Student: The target is a ribosomal protein eL8/eL30/eS12/Gadd45 domain-containing protein: MNPASILGFAQAAGRLASGDGAVERALRQGRAVLVLIAVDAGAVTVRRFQHLCSAAGVPWIHWGRKAVLGSWLGQRPRAVLAVCDPHFARLLREAVGEGETS

The starting minibinder is: MSEKERQLEELADILKGAVEQTSDKEEILKALERIKRRAERTFGLAGDPELDELFDEFFRKVES

Folding the sequences together gives this model.
Amino acid sequence: MNPASILGFAQAAGRLASGDGAVERALRQGRAVLVLIAVDAGAVTVRRFQHLCSAAGVPWIHWGRKAVLGSWLGQRPRAVLAVCDPHFARLLREAVGEGETS
Amino acid sequence: MSEKERQLEELADILKGAVEQTSDKEEILKALERIKRRAERTFGLAGDPELDELFDEFFRKVES
């Protein structure tokens, strides 16, 4: 299953947080399992979410472009997404071929 | 196994997770409908009787 399909199913299942505010809330509430940060996200955003993920013990990956991620979800460009389900997180990691980013 | 059989097995796992993570029956039913519509587009299975029966099974479980 490709990343666009995995993210789309996660969104349909109510297991995807998209955008800075929603992802931060998902991290603080302990719902986030994997965070995806767009490769063209601004440096401040990247640092902030790397810190939030580290504090929450949640892995993150640096993948995809804001506009493309947004379009797959029927939304405006999105710099950050959180997958809130272990099954979808595993599928996404396998499809992207990346583990936790250092 | 066939590609369709694999796709249906993956969907069954997704549906089990969706039902297990929410106790609100109305929210589960809405999620099942959204997942079904997404699967129809993603796999090109709109109107497929095996896809319909898979989702009807889960709809029945939630409603019972």
């Amino acid at each position: 299953m490709n990343p666009a399909s995995i993210l789309g199913f996660a969104q349909a299942a109510g297991r995807l947080a998209s955008g800075d505010g929603a992802v931060e809330r998902a991290l603080r509430q302990g719902r986030a399992v994997l965070v995806l940060i767009a490769v063209d996200a601004g440096a401040v955003t990247v640092r902030r979410f790397q810190h939030l993920c580290s504090a929450a013990g949640v892995p993150w990956i640096h993948w995809g472009r804001k506009a493309v991620l947004g379009s797959w979800l029927g939304q405006r460009p999105r710099a950050v997404l959180a997958v809130c389900d272990p099954h979808f997180a595993r599928l996404l990691r396998e499809a992207v071929g990346e583990g936790e980013t250092s | 196994m066939s590609e369709k059989e694999r796709q249906l097995e993956e969907l069954a796992d997704i549906l089990k997770g969706a039902v297990e993570q929410t106790s609100d029956k109305e929210e589960i039913l809405k999620a099942l409908e959204r997942i079904k519509r997404r699967a129809e587009r993603t796999f090109g299975l709109a109107g497929d009787p095996e896809l319909d029966e898979l989702f009807d099974e889960f709809f029945r479980k939630v409603e019972s």

Tutor: The structures and binding effects here are computed predictions, presumably sensible but never measured.

Student: Suppose F43→Y is introduced into the binder. What happens to predicted binding?

Tutor: It likely improves, and this becomes the parent sequence. Either ring on helix 2 rests against target F9, so the contacts don't explain the hydroxyl's benefit.

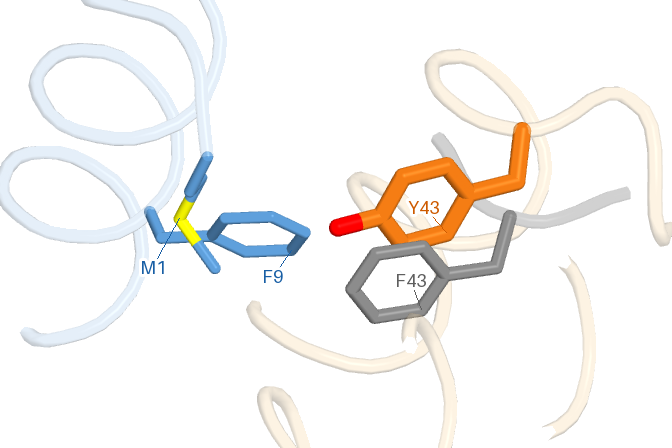
F43→Y, with the old side chain gray, the new one orange, and target M1 and F9 blue. Throughout, dashed lines are the polar contacts of just the one model drawn; the text counts only contacts that most of the models share.

Student: Is combining A31→R, R34→A and I35→V neutral?

Tutor: No, it's predicted to be detrimental. On helix 2, R31 reaches target A13 but approaches the target's similarly charged R15, while V35 keeps isoleucine's partners. A34 loses arginine's hydrogen bond to the target's A12 backbone, one possible cause.

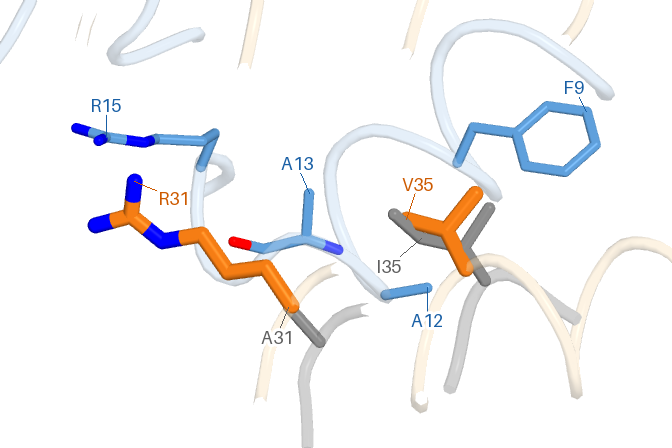
I35→V and A31→R beside target F9, A12, A13 and R15.

Student: Is the mutant with E10→K, R34→K and Y43→M predicted to bind worse?

Tutor: Yes, far worse by prediction, with no reliable placement. The original residues meet target M1, A12 and F9, respectively. Reversing a charge, changing a hydrogen-bond donor or removing a ring could each hurt.

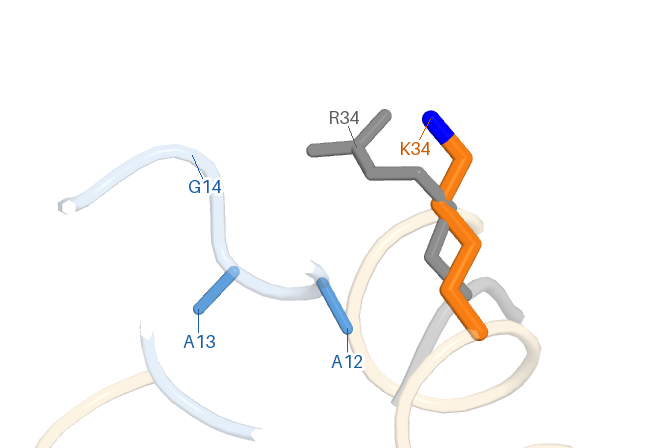
R34→K beside target A12, A13 and G14.

Student: What if we introduce E10→W, Q21→Y and A31→L?

Tutor: Modelled binding weakens greatly, and no convincing complex emerges. All add bulk, where E10 touches target M1, loop residue Q21 hydrogen-bonds to target D85, and A31 grazes target A12 and A13. Crowding is plausible.

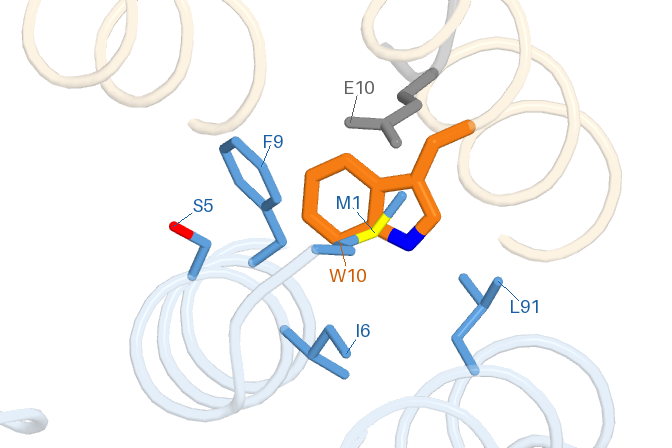
E10→W beside target M1, S5, I6, F9 and L91.

Student: Are L11→F and T42→I neutral together?

Tutor: No, they're predicted to be very damaging, leaving the binding arrangement uncertain. L11 on helix 1 lies against target F9, and T42 on helix 2 skims target S5 and F9. Larger replacements may not fit there.

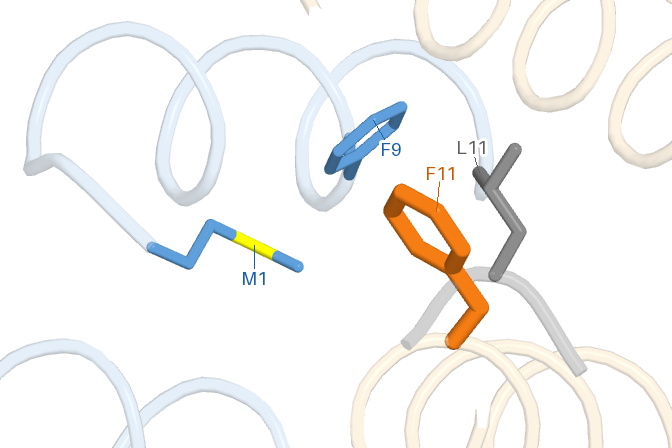
L11→F beside target M1 and F9.

Student: Is the mutant with I35→V alone expected to bind worse?

Tutor: No, probably about equally, so the parent sequence keeps I35. The smaller valine still covers target F9, A12 and A13, and binder A31 now settles against target A13.

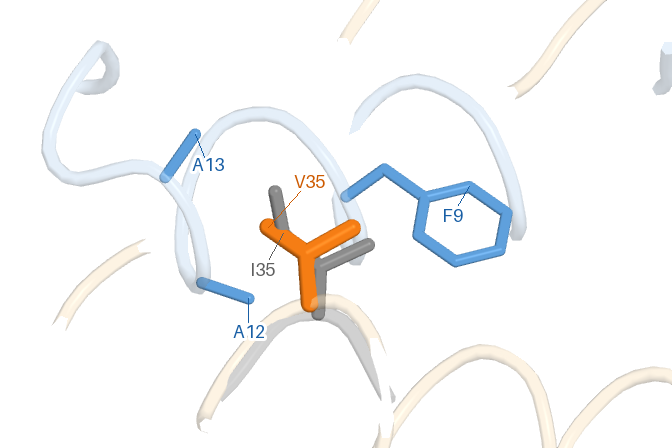
I35→V beside target F9, A12 and A13.

Student: Suppose we pair L11→F with R34→I. What happens?

Tutor: Expected binding falls sharply, with no dependable placement. Isoleucine's side chain cannot replace arginine's hydrogen bond to target A12, and phenylalanine may crowd target F9. Both mutants containing L11→F fare badly, but neither isolates it.

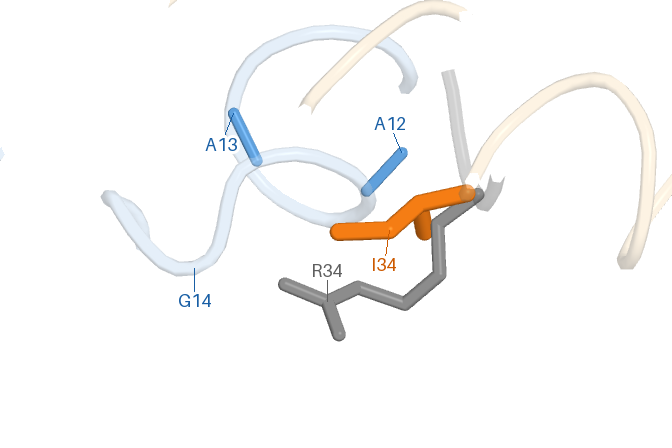
R34→I beside target A12, A13 and G14.

Student: Is the combination D13→R, G17→I and T42→A neutral?

Tutor: No, it's predicted to be beneficial, and all three join the parent sequence. On helix 1, I17 spans target R15, D85, H87 and F88, where glycine has no lasting contact. R13 leans more fully on target H87, despite the target's positive R90 nearby, while A42 gives up threonine's faint contacts. Burying isoleucine is an attractive explanation, though the edits share the credit.

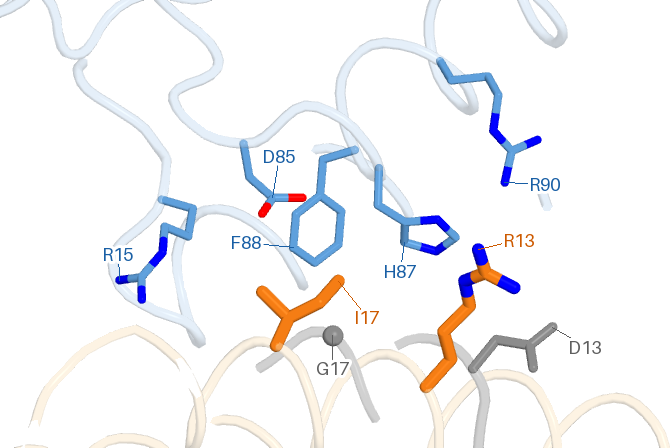
G17→I and D13→R beside target R15, D85, H87, F88 and R90.

Student: Is the mutant with I17→D and R38→Y predicted to bind worse?

Tutor: Yes, likely much worse, and its position on the target is unresolved. Aspartate would replace a hydrophobic contact with negative charge near target D85. Tyrosine may also fit poorly where R38, on helix 2, lies over target G8 and F9.

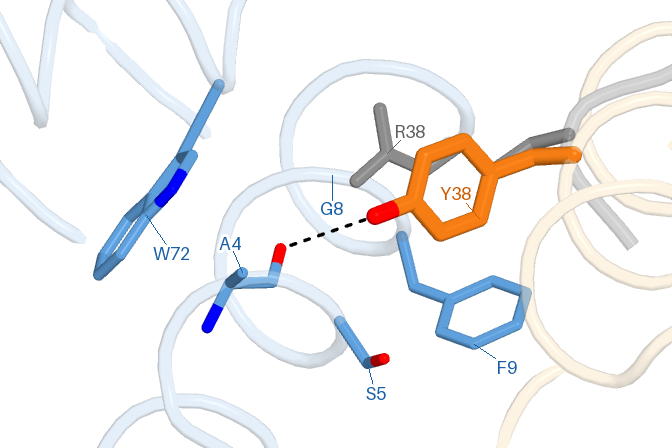
R38→Y beside target A4, S5, G8, F9 and W72.

Student: What would I14→V do?

Tutor: It would be expected to weaken binding greatly. This helix 1 position still touches target F9 and F88, so the contacts offer no clear reason. Perhaps valine fills the space between those rings less completely.

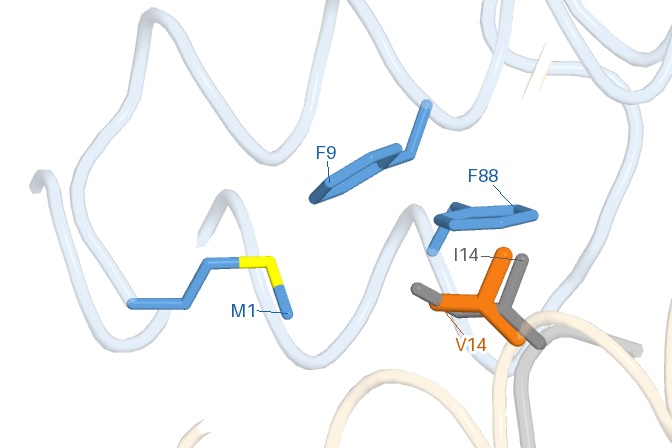
I14→V beside target M1, F9 and F88.

Student: Is A18→V a neutral change?

Tutor: No, the predicted harm is large. Alanine on helix 1 sits against target A13, which valine only brushes. Binder R13 loses target H87, and I17 loses target D85 and F88, suggesting that extra bulk displaces the helix. New contacts, from I14 to target M1 and T22 to target R15, apparently don't compensate.

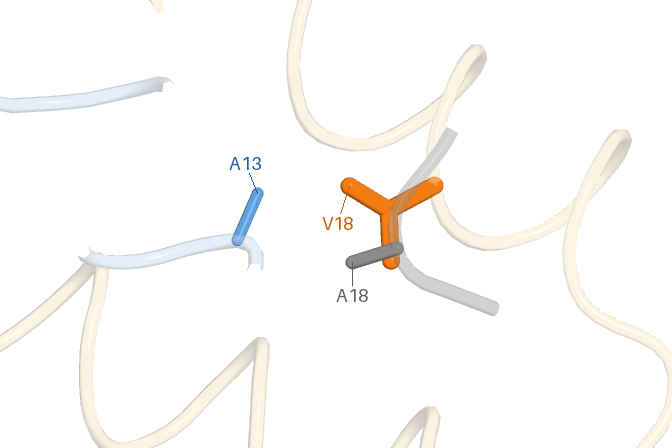
A18→V beside target A13.

Student: Is the L11→A mutant expected to bind worse?

Tutor: Yes, far worse in the prediction. Alanine no longer reaches target F9, suggesting that leucine's hydrophobic cover of that ring matters.

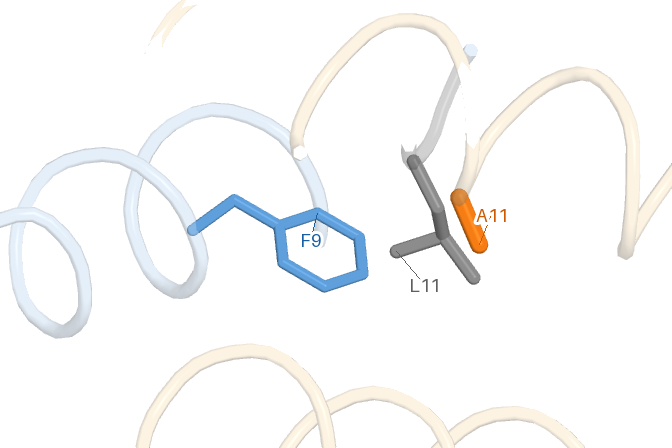
L11→A beside target F9.

Student: Suppose E10→T is introduced. What follows?

Tutor: Predicted binding drops steeply, with no trustworthy complex. Glutamate on helix 1 lies along target M1. Shorter, branched threonine may lose that reach or favor the helix less, but the cause is uncertain.

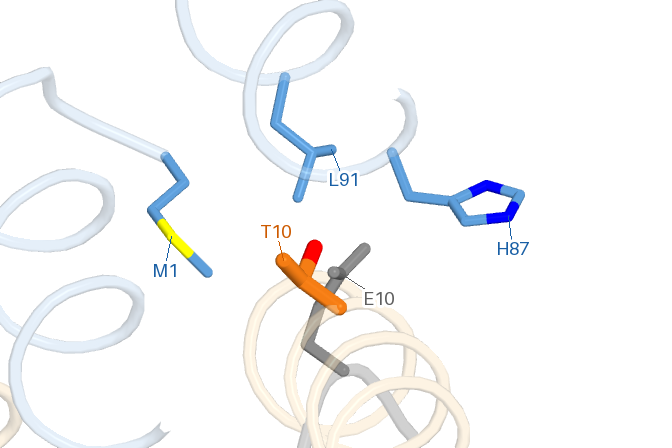
E10→T beside target M1, H87 and L91.

Student: Is T22→L plus A39→F neutral?

Tutor: No, it's expected to be highly detrimental, and the binder finds no clear seat. Loop residue T22 has no persistent target contact, whereas A39 on helix 2 abuts target F9. A ring there might clash, though either edit could contribute.

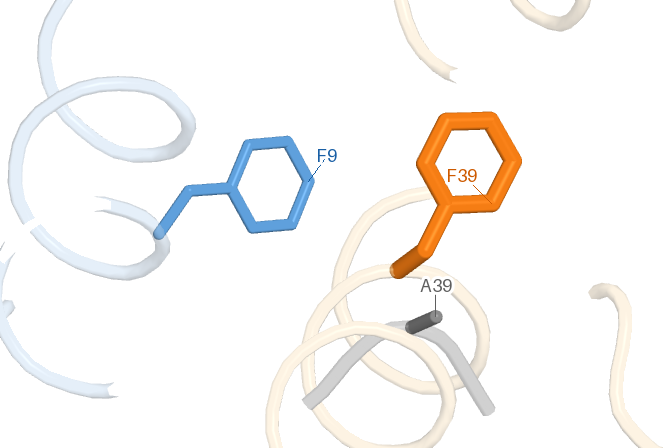
A39→F beside target F9.

Student: Is the L32→I mutant predicted to bind worse?

Tutor: No, likely better, and the edit enters the parent sequence. Neither side chain at this helix 2 position steadily touches the target, but binder I17 gains a backbone hydrogen bond to target R15. Altered internal packing may reposition the helices.

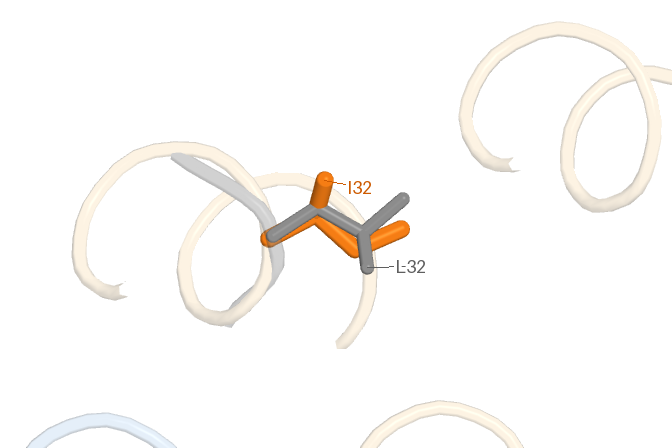
L32→I, with no target residue close enough to draw.

Student: What happens with A18→S and R38→K?

Tutor: Computed binding weakens severely. Polar S18 only grazes target A13 and R15. K38 stays against target G8 and F9 but loses arginine's hydrogen bond to that glycine's backbone. Binder E10 and R13 lose their hold on target H87, and I17 its hydrogen bond to target R15, although Q21 picks up target D85 and H87.

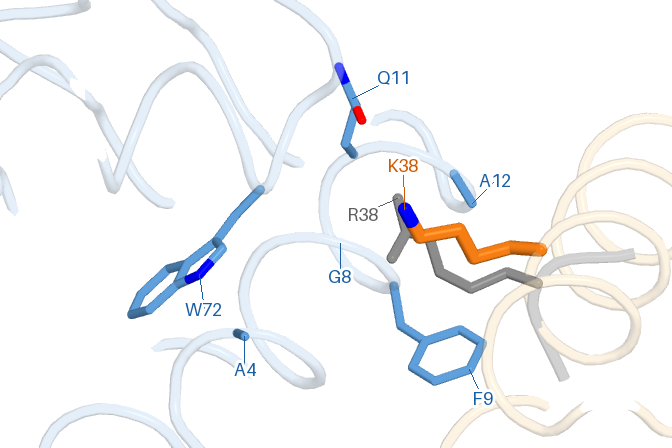
R38→K beside target A4, G8, F9, Q11, A12 and W72.

Student: Is Q21→N neutral for binding?

Tutor: Yes, it's predicted to be, so Q21 stays. In this loop, glutamine skims target A13, G14 and R15, while asparagine rests on that arginine and hydrogen-bonds to it. Such a bond may merely replace one with water.

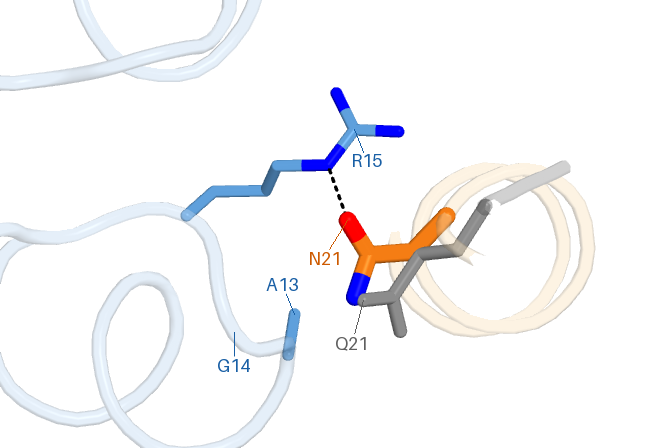
Q21→N beside target A13, G14 and R15.

Student: Is the mutant with A31→R and I35→V predicted to bind worse?

Tutor: No, it's expected to bind better, and both edits are kept. R31 trades alanine's faint touch on target A12 for contact with target A13, despite the target's positive R15 nearby. V35 retains target F9 and A12 but releases target A13. Since I35→V alone looks neutral, R31 may supply the gain, and R34→A may explain the earlier triple mutant's loss, though the parent sequence differs in both comparisons.

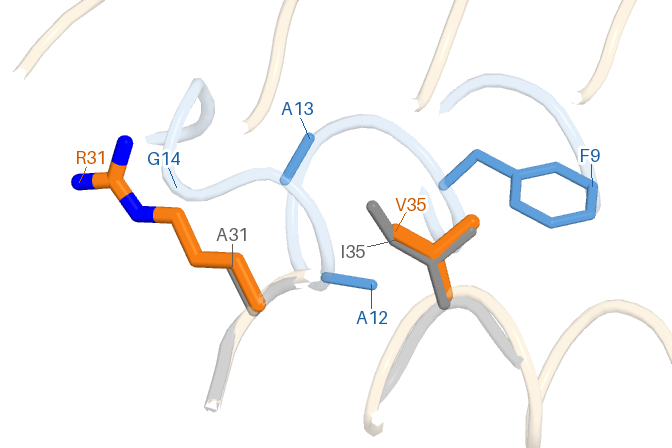
I35→V and A31→R beside target F9, A12, A13 and G14.

Student: Which design comes out best?

Tutor: The one carrying D13→R, G17→I, A31→R, L32→I, I35→V, T42→A and F43→Y, predicted to be far better than the start, with a confidently modelled interface: MSEKERQLEELARILKIAVEQTSDKEEILKRIERVKRRAERAYGLAGDPELDELFDEFFRKVES

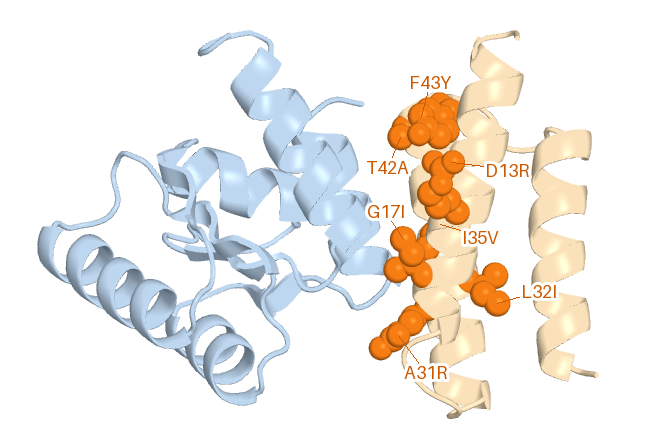
The final complex, with the target pale blue, the binder pale orange and side chains that differ from the start as orange spheres.

Student: What does this target want from a binder?

Tutor: The predictions favor a close hydrophobic fit around target F9, supplied by binder L11, I14, V35, A39, A42 and Y43. Shrinking L11 or I14 is costly, while position 35 tolerates valine. They also favor hydrophobic I17 across target R15, D85, H87 and F88, small A18 and long R31 against target A13, and I32 away from the interface.

Among charged binder residues, they favor R34 and R38, which hydrogen-bond to the backbone of target A12 and G8, and E10 and R13 beside target H87, with E10 also meeting target M1.

They argue against valine at binder position 18 and threonine at 10. Rings at 11, 38 or 39 and negative charge at 17 also look risky, though that evidence comes only from combined edits.